The starting design is a nanobody of 126 residues, modelled against a MoaD/ThiS family protein from Methanothrix sp. It sits with its third complementarity-determining loop, CDR3, laid along a strand of the target and against the neighbouring helices. All structures and effects described here are computational predictions, assessed at the interface, and none has been measured.

Target sequence: MRIRLRSFGSLRRYLGRDLMIEIDEGSLLRDVLLSLPEHERLLDGLKIRDDIYVLVNGRSVSDINTALNDGDEISIVPAIIGG

Starting nanobody: QVQLQESGGGLVMTGGSLRLSCAVSGRTFSVKAMAWFRQAPGKEREFVSGMSLSSGRTYSADSVKDRFTISRDKTKNTVYLQMNSLKPEDTAVYYCAAMKLVFPFEDLSARTANYWGQGTQVTVSS

This is the structural model for those sequences.
């Protein structure tokens, strides 16, 4: 199945604006996130970092065990924290 | 953890051939694609050729697609780059890269690689 990964703000320097990813049917959000280069930019262990929002099809998610479907869009967005 | 080790570089005359090898070890089940990149002095690291390990599909940059061929020996966990009709502009350090995700060829860049080898020098003399 094909998944679109979009990066916003400062995260665009990490992965660029857009990536298409081919993964096995039945894959979870964690399978994508944990397979990204330098995934510690997004995750603290198995938890999405507090300074990052992850959306699947425009809906915020906190559980990386969320199932993905063909054509899903994952957005990674930095949360602006002080400063 | 995946470890990559390149070998087979060296000095070769224009029009000559070399075969580079990339030995892959460690947690290899997580590797979904392999690619070769190269970096000439003063230039950015550029994509050369890649392979999806699940489909066996290969693709190469336009500058090398008629001269370079990527291949794999599953029994030895080794990926090769056969380089034919070498030109002085092919002189570079060649790097093996491994990816845990499969990307379309137009999206391949140094940012998509999870693991890198140490590189092997290829020098093509006139």
């Amino acid at each position: 199945m094909r998944i679109r990964l979009r990066s916003f703000g400062s995260l665009r320097r990490y992965l660029g604006r857009d990536l298409m990813i081919e993964i096995d049917e039945g894959s979870l959000l964690r399978d994508v996130l944990l397979s990204l280069p330098e995934h510690e930019r997004l995750l603290d262990g198995l938890k999405i970092r507090d300074d990052i929002y992850v959306l699947v099809n425009g809906r915020s998610v906190s559980d990386i065990n969320t199932a993905l479907n063909d054509g899903d869009e994952i957005s990674i967005v930095p949360a602006i924290i002080g400063g | 953890q995946v470890q990559l080790q390149e070998s087979g570089g060296g000095l070769v005359m224009t029009g000559g051939s070399l075969r580079l090898s990339c030995a892959v070890s460690g947690r290899t089940f997580s590797v979904k694609a392999m690619a070769w990149f190269r970096q000439a002095p003063g230039k950015e690291r550029e994509f050369v050729s890649g392979m999806s390990l699940s489909s066996g599909r290969t693709y190469s940059a336009d500058s090398v697609k008629d001269r370079f061929t990527i291949s794999r020996d599953k029994t030895k966990n080794t990926v090769y780059l056969q380089m034919n009709s070498l030109k002085p502009e092919d002189t570079a350090v060649y790097y093996c890269a491994a990816m845990k995700l499969v990307f379309p060829f137009e999206d391949l860049s140094a940012r998509t690689a999870n693991y890198w080898g140490q590189g092997t020098q290829v020098t093509v003399s006139s």

Residues are numbered sequentially along each chain, without an antibody numbering scheme. The binder's Val102, Phe103, Pro104 and Asp107 follow the target strand from Glu22 back to Leu19. On one side, binder Lys100, Leu101 and Asn114 gather around target Ser35 at the end of a helix, while on the other, binder Arg111 rests against target Leu15. Each candidate is built from, and compared with, the best design so far, called the template.

## Candidate 1: Asn114→Gly

The binder's Asn114 forms a hydrogen bond with the backbone of target Ser35. Carrying Asn114→Gly, the binder is predicted to be severely impaired relative to the template, and the edit is dropped. The model no longer places the binder reliably. Glycine has no side chain, so the loss of a polar anchor is a likely cause.

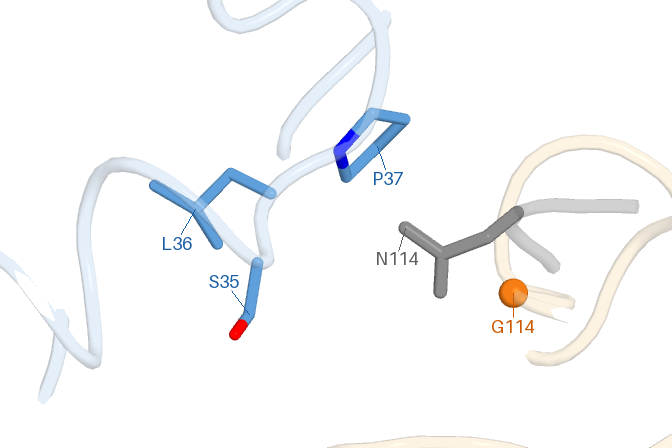
Asn114→Gly beside target Ser35, Leu36 and Pro37, with the old side chain in gray, the new residue in orange and the target in blue. Here and below, any dashes link polar atoms that lie close in one sampled model; the description keeps to bonds found in a majority of the models.

## Candidate 2: Thr112→Ser/Asn114→Leu

Binder Thr112 only grazes target Leu19 and Pro37, while Asn114 bonds to Ser35. Once Thr112→Ser/Asn114→Leu is in the sequence, affinity is expected to be much lower, so neither edit is kept. No dependable arrangement emerges. Leucine is close to asparagine in size but lacks its amide, which may explain the result, although the serine could contribute.

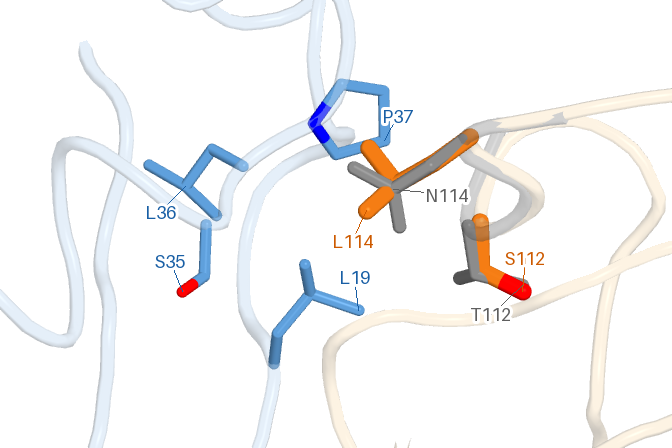
Thr112→Ser/Asn114→Leu overlaid on the template's pose, with target Leu19, Ser35 and Pro37.

## Candidate 3: Leu101→Phe

Binder Leu101 nestles among target Ile21, Ser35 and Leu36, where strand and helix meet. Leu101→Phe is a large predicted loss for binding and is discarded. The binder's position becomes uncertain. Since both residues are hydrophobic, the site probably selects for shape, accepting a branched aliphatic chain more readily than a broad, rigid ring.

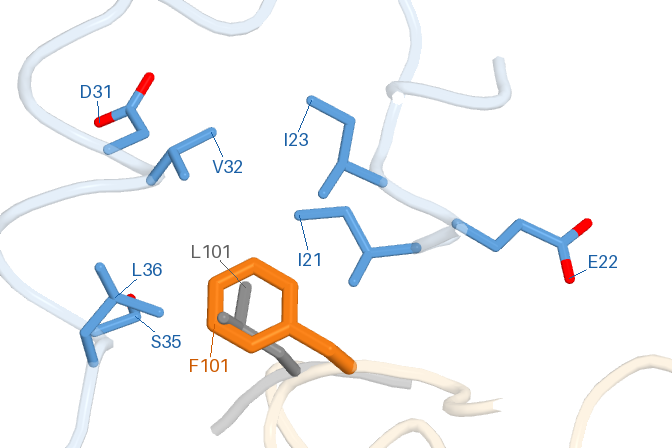
Leu101→Phe among target Ile21, Val32, Ser35 and Leu36.

## Candidate 4: Lys100→His/Leu101→Gln

Binder Lys100 leans on target Ser35, and Leu101 occupies the adjacent hollow. Swapped into the template, Lys100→His/Leu101→Gln sharply impairs modelled binding, and the template stands. The new contacts cannot be read with confidence. Glutamine would bring a polar amide against the hydrocarbon of target Ile21 and Leu36, a plausible penalty, but its effect cannot be separated from the histidine's.

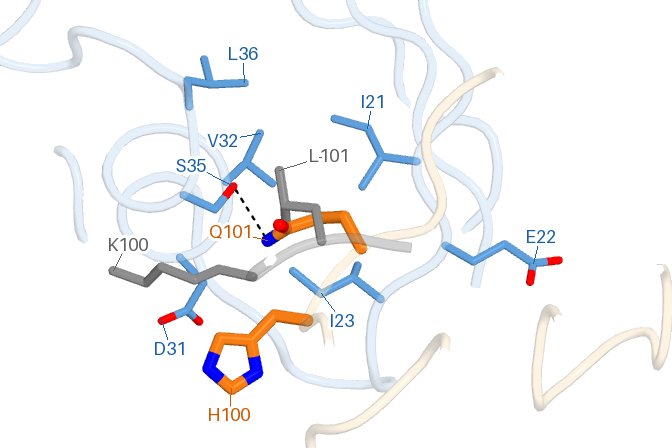
Lys100→His/Leu101→Gln near target Ile21, Ser35 and Leu36.

## Candidate 5: Arg111→His/Ala113→Tyr

Binder Arg111 lies against target Leu15, and Ala113 just brushes target Pro37. With Arg111→His/Ala113→Tyr, the binder is computed to bind far less well than the template, and the pair is rejected. The complex has no well-defined geometry. Histidine may lack arginine's reach, tyrosine may crowd the edge of the interface, or both.

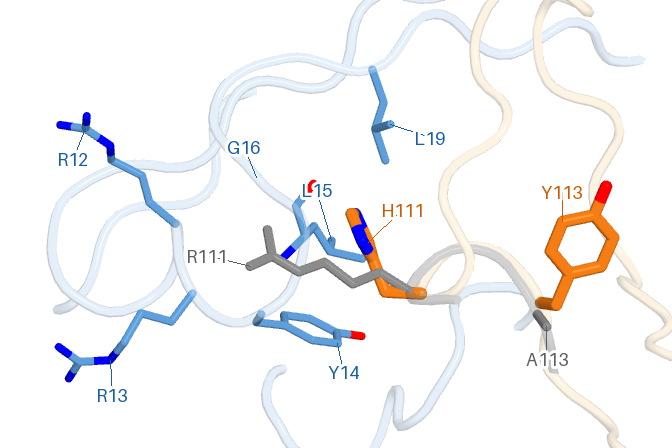
Arg111→His/Ala113→Tyr superimposed on the template's pose, with target Arg13, Tyr14, Leu15 and Leu19.

## Candidate 6: Arg111→Glu

Here the binder's Arg111, which touches target Leu15, changes alone and reverses its charge. After Arg111→Glu, predicted affinity is much lower, and the arginine stays. The docking is unresolved. An acid might seem suited to the nearby target Arg12 and Arg13, but the long arginine side chain apparently offers this helix something that opposite charge cannot replace.

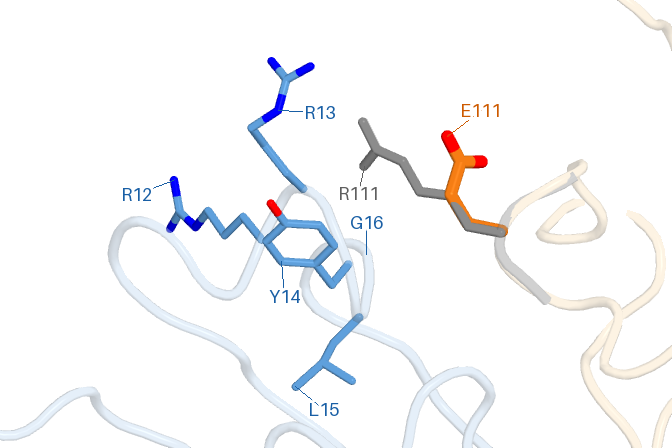
Arg111→Glu beside target Arg12, Arg13 and Leu15.

## Candidate 7: Phe103→Trp

Binder Phe103 covers target Leu19 and Ile21, which project from the same face of the strand. Phe103→Trp is a predicted loss for binding, clear though milder than the preceding ones, and is not adopted. The model is unsure where this candidate sits. Tryptophan preserves aromatic character, so its wider, fused rings are probably a poorer fit than a single ring.

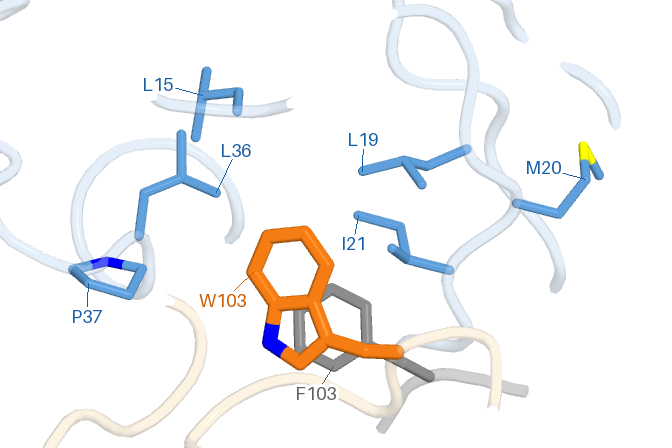
Phe103→Trp with target Leu15, Leu19, Ile21 and Leu36.

## Candidate 8: Ala113→Trp

The binder's Ala113 has only a glancing contact with target Pro37. Introduced into the template, Ala113→Trp greatly weakens computed binding and is set aside. No trustworthy placement is found. Together with the earlier tyrosine, this suggests that a large ring here obstructs the target or disturbs CDR3, so a light contact need not mean spare room.

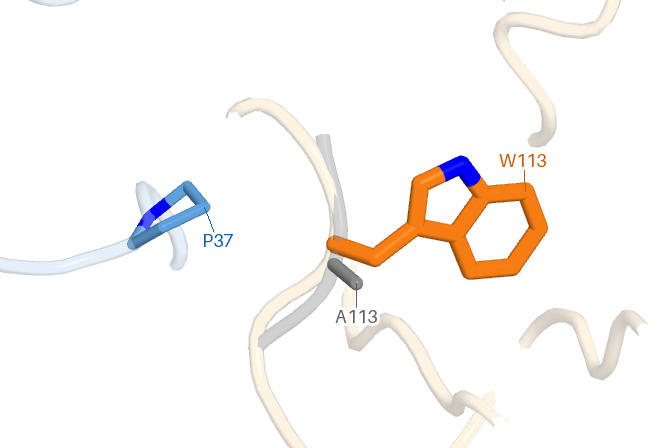
Ala113→Trp laid onto the template's pose, next to target Pro37.

## Candidate 9: Leu101→Pro/Arg111→Asn

Binder Leu101 contacts target Ile21, Ser35 and Leu36, and Arg111 contacts target Leu15. Carrying Leu101→Pro/Arg111→Asn, the binder is expected to be greatly impaired, and the template is retained. Its orientation on the target is indeterminate. Both replacements have less reach, and proline also constrains the backbone, so either could be responsible.

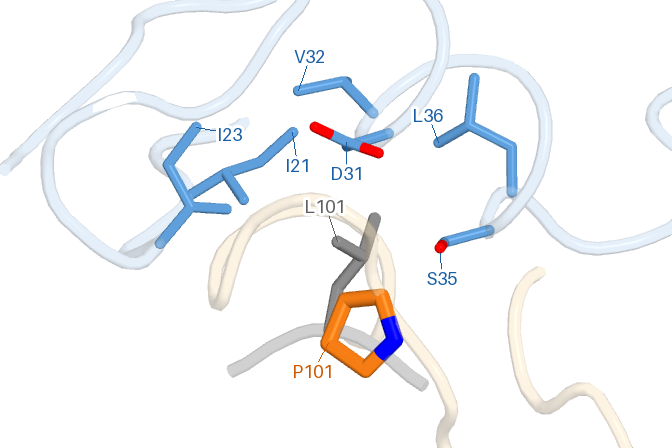
Leu101→Pro overlaid on the template's pose, among target Ile21, Val32, Ser35 and Leu36.

## Candidate 10: Asn114→Val

This edit puts a branched hydrocarbon in place of binder Asn114, the partner of the target's Ser35 backbone. Once Asn114→Val is present, affinity is predicted to fall steeply, and the edit is abandoned. The structure is too uncertain to assign contacts. Glycine, leucine and valine differ in size but all lack a hydrogen-bonding side chain, which points to the amide as the useful feature.

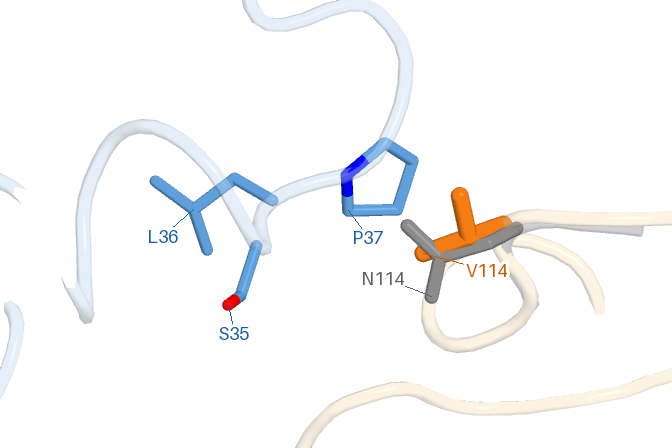
Asn114→Val beside target Ser35, Leu36 and Pro37.

## Candidate 11: Arg111→Asp

A short acid now replaces binder Arg111 alongside target Leu15. Arg111→Asp is a heavy loss for modelled binding and goes no further. The binder again lacks a settled position. Every replacement tried here is shorter than arginine and lacks its firm positive charge, so reach, charge or both may matter.

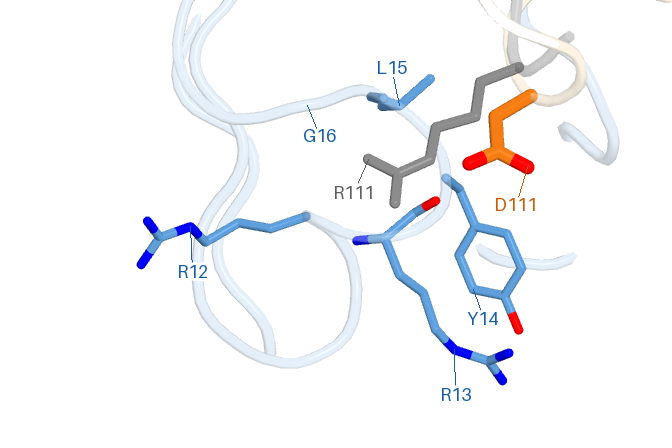
Arg111→Asp near target Arg12, Arg13 and Leu15.

## Candidate 12: Asp107→Thr

Binder Asp107 rests against target Leu19 and forms a hydrogen bond with the backbone of target Met20. In the template, Asp107→Thr plainly impairs predicted binding, and aspartate is kept. The resulting interface is poorly defined. A carboxylate is a good acceptor for an exposed backbone NH, and threonine's shorter, neutral side chain probably cannot reproduce that interaction.

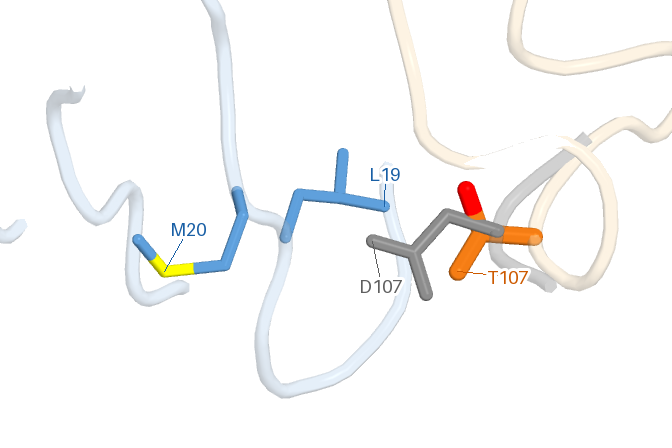
Asp107→Thr against target Leu19 and Met20.

## Candidate 13: Leu101→Arg

The binder's Leu101, lodged between target Ile21, Ser35 and Leu36, becomes long and charged. With Leu101→Arg, the binder is computed to be much weaker than the template, which remains unchanged. No convincing complex forms in the model. Burying a charge among hydrophobic residues is costly, and the series suggests that this hollow needs both leucine's shape and its nonpolar character.

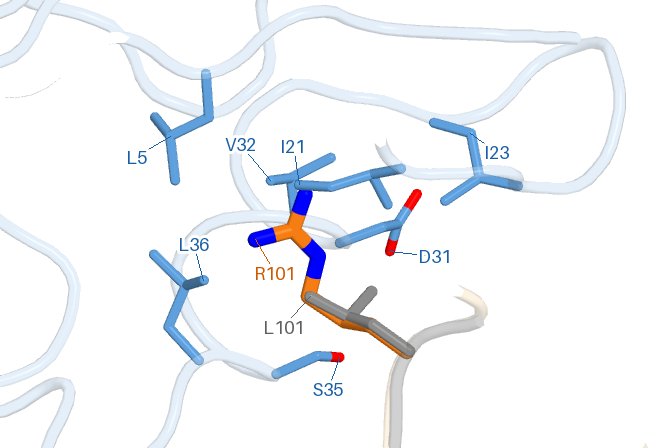
Leu101→Arg superimposed on the template's pose, among target Leu5, Ile21, Val32 and Leu36.

## Candidate 14: Ser52→Val

Ser52 lies in the binder's CDR2 and has no persistent contact with the target. Once Ser52→Val is in the sequence, affinity is predicted to be higher, and this candidate becomes the template. Val52 also stays clear of the target, but binder Arg57 gains a salt bridge with target Glu22. The effect therefore appears indirect, perhaps because valine steadies CDR2 in a conformation that presents the arginine.

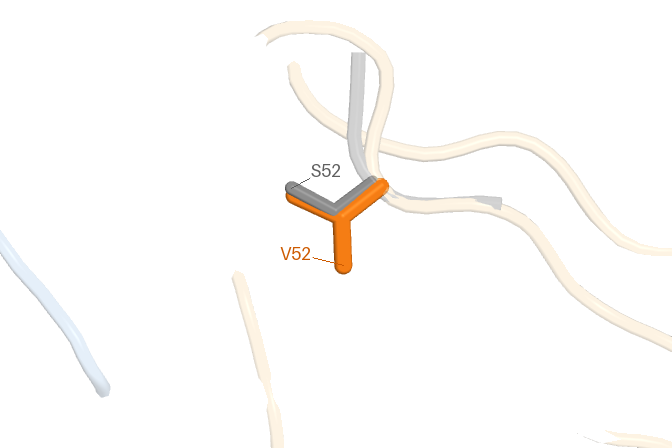
Ser52→Val, with no target residue near enough to be drawn.

## Candidate 15: Leu101→Gly/Val102→Ile

Binder Leu101 fills the hollow by target Ile21, while Val102 touches target Glu22 and pairs with it backbone to backbone. Leu101→Gly/Val102→Ile is a large computed loss against the Val52 template and is discarded. The binding mode cannot be established. Emptying the hollow is the likelier cause, given the other edits at 101, but isoleucine is not tested alone.

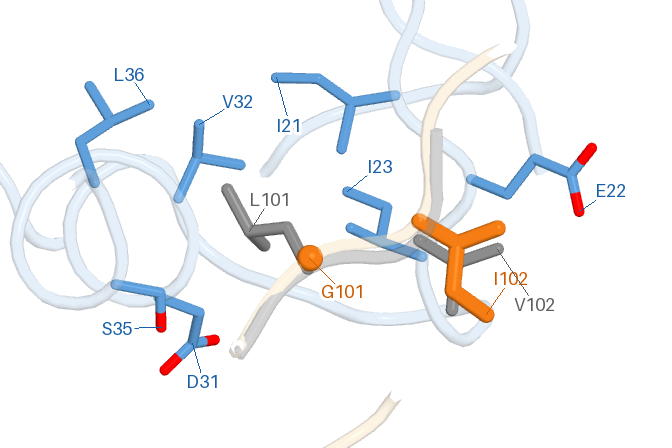
Leu101→Gly/Val102→Ile laid onto the template's pose, with target Ile21, Glu22, Ser35 and Leu36.

## Candidate 16: Pro104→Asp

Binder Pro104 sits against target Met20. Swapped into the template, Pro104→Asp strongly boosts predicted binding and is carried forward with Val52.

Asp104 keeps the Met20 contact and adds both a backbone-to-backbone hydrogen bond with it and a salt bridge with target Arg2. Elsewhere, binder Leu101 now reaches target Val32, and binder Arg111 bonds to the backbone of target Arg13. Proline has no backbone NH to donate, so its replacement probably extends the pairing along the strand while the carboxylate meets a complementary charge. The more distant contacts suggest that the whole loop seats more closely.

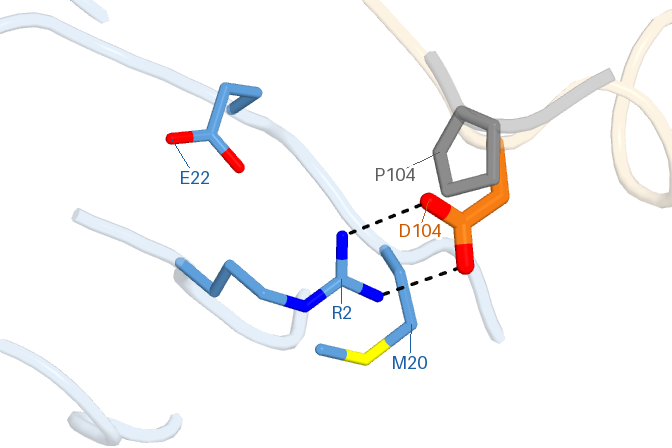
Pro104→Asp with target Arg2, Met20 and Glu22.

## Candidate 17: Lys100→Asn

The binder's Lys100 lies against target Ser35. Carrying Lys100→Asn, the binder is essentially unchanged in predicted binding, and the template keeps its lysine. Asn100 makes the same contact, so neither length nor positive charge seems necessary here. This tolerance also hints that Gln101 was the more damaging edit in candidate 4.

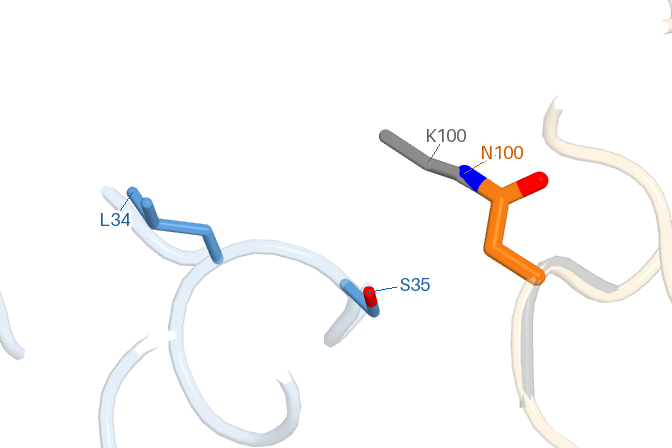
Lys100→Asn beside target Leu34 and Ser35.

## Candidate 18: Val102→Ala

Binder Val102 meets target Glu22 through both its side chain and a backbone hydrogen bond. With Val102→Ala in place, affinity is expected to be much lower, and valine is retained. Ala102 preserves the hydrogen bond but loses the close packing. Backbone pairing alone thus seems insufficient, and valine's branched side chain probably both covers Glu22 and favors an extended conformation.

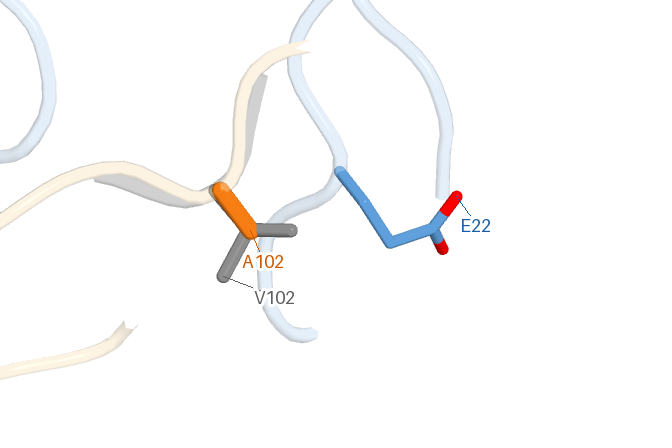
Val102→Ala next to target Glu22.

## Candidate 19: Phe103→Tyr/Leu108→Ile

Binder Phe103 lies over target Leu19 and Ile21, whereas Leu108 makes no lasting contact with the target. Phe103→Tyr/Leu108→Ile is a predicted gain for binding, and both edits enter the template. Tyr103 covers the same residues, and Ile108 remains off the interface, so the contacts do not explain the gain or attribute it to either edit. Tyrosine does preserve the single ring that this surface appears to prefer.

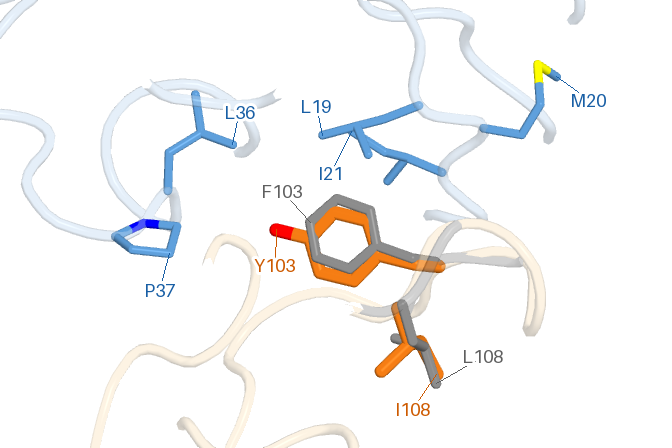
Phe103→Tyr/Leu108→Ile with target Leu19, Ile21, Leu36 and Pro37.

## The resulting design and its interface

The best design overall carries Ser52→Val/Phe103→Tyr/Pro104→Asp/Leu108→Ile. It is predicted to bind far better than the starting nanobody, and its interface is modelled with confidence.

Final nanobody: QVQLQESGGGLVMTGGSLRLSCAVSGRTFSVKAMAWFRQAPGKEREFVSGMVLSSGRTYSADSVKDRFTISRDKTKNTVYLQMNSLKPEDTAVYYCAAMKLVYDFEDISARTANYWGQGTQVTVSS

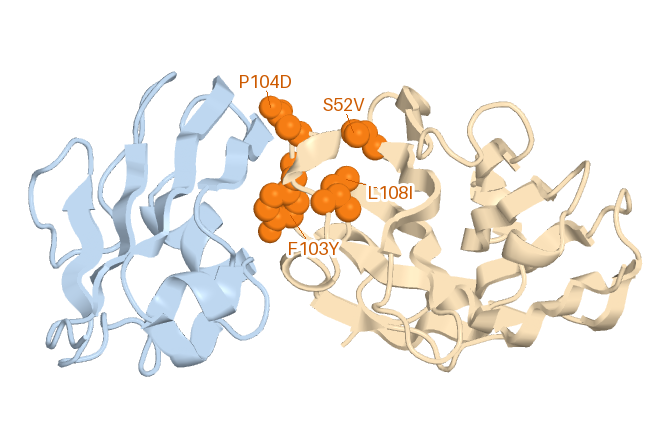
The whole final complex, with the target in pale blue, the binder in pale orange and the side chains that differ from the start as orange spheres.

In this model, binder Thr112 rests against target Leu19, and Asn114 also touches target Pro37. The Arg57 salt bridge and the bond from Arg111 to target Arg13, both seen earlier, are not among the final contacts and are less secure guides.

The predictions favor a CDR3 that pairs with the target's strand from Leu19 to Glu22. On the binder, this means valine at 102 against Glu22, a single aromatic ring at 103 over Leu19 and Ile21, and aspartate at 107 for the Met20 backbone. Aspartate at 104, offering a backbone NH to Met20 and a charge to Arg2, gives the largest predicted gain. Around the strand, the models favor leucine at 101 between Ile21, Val32, Ser35 and Leu36, arginine at 111 against Leu15, and asparagine at 114 for the Ser35 backbone. Valine at 52 appears to help from outside the interface, and position 100 accepts lysine or asparagine.

The same predictions argue against aromatic or charged side chains at 101, alanine at 102, tryptophan at 103, proline at 104 and threonine at 107. They likewise disfavor acids at 111, large rings at 113, and any side chain at 114 that gives up the hydrogen bond.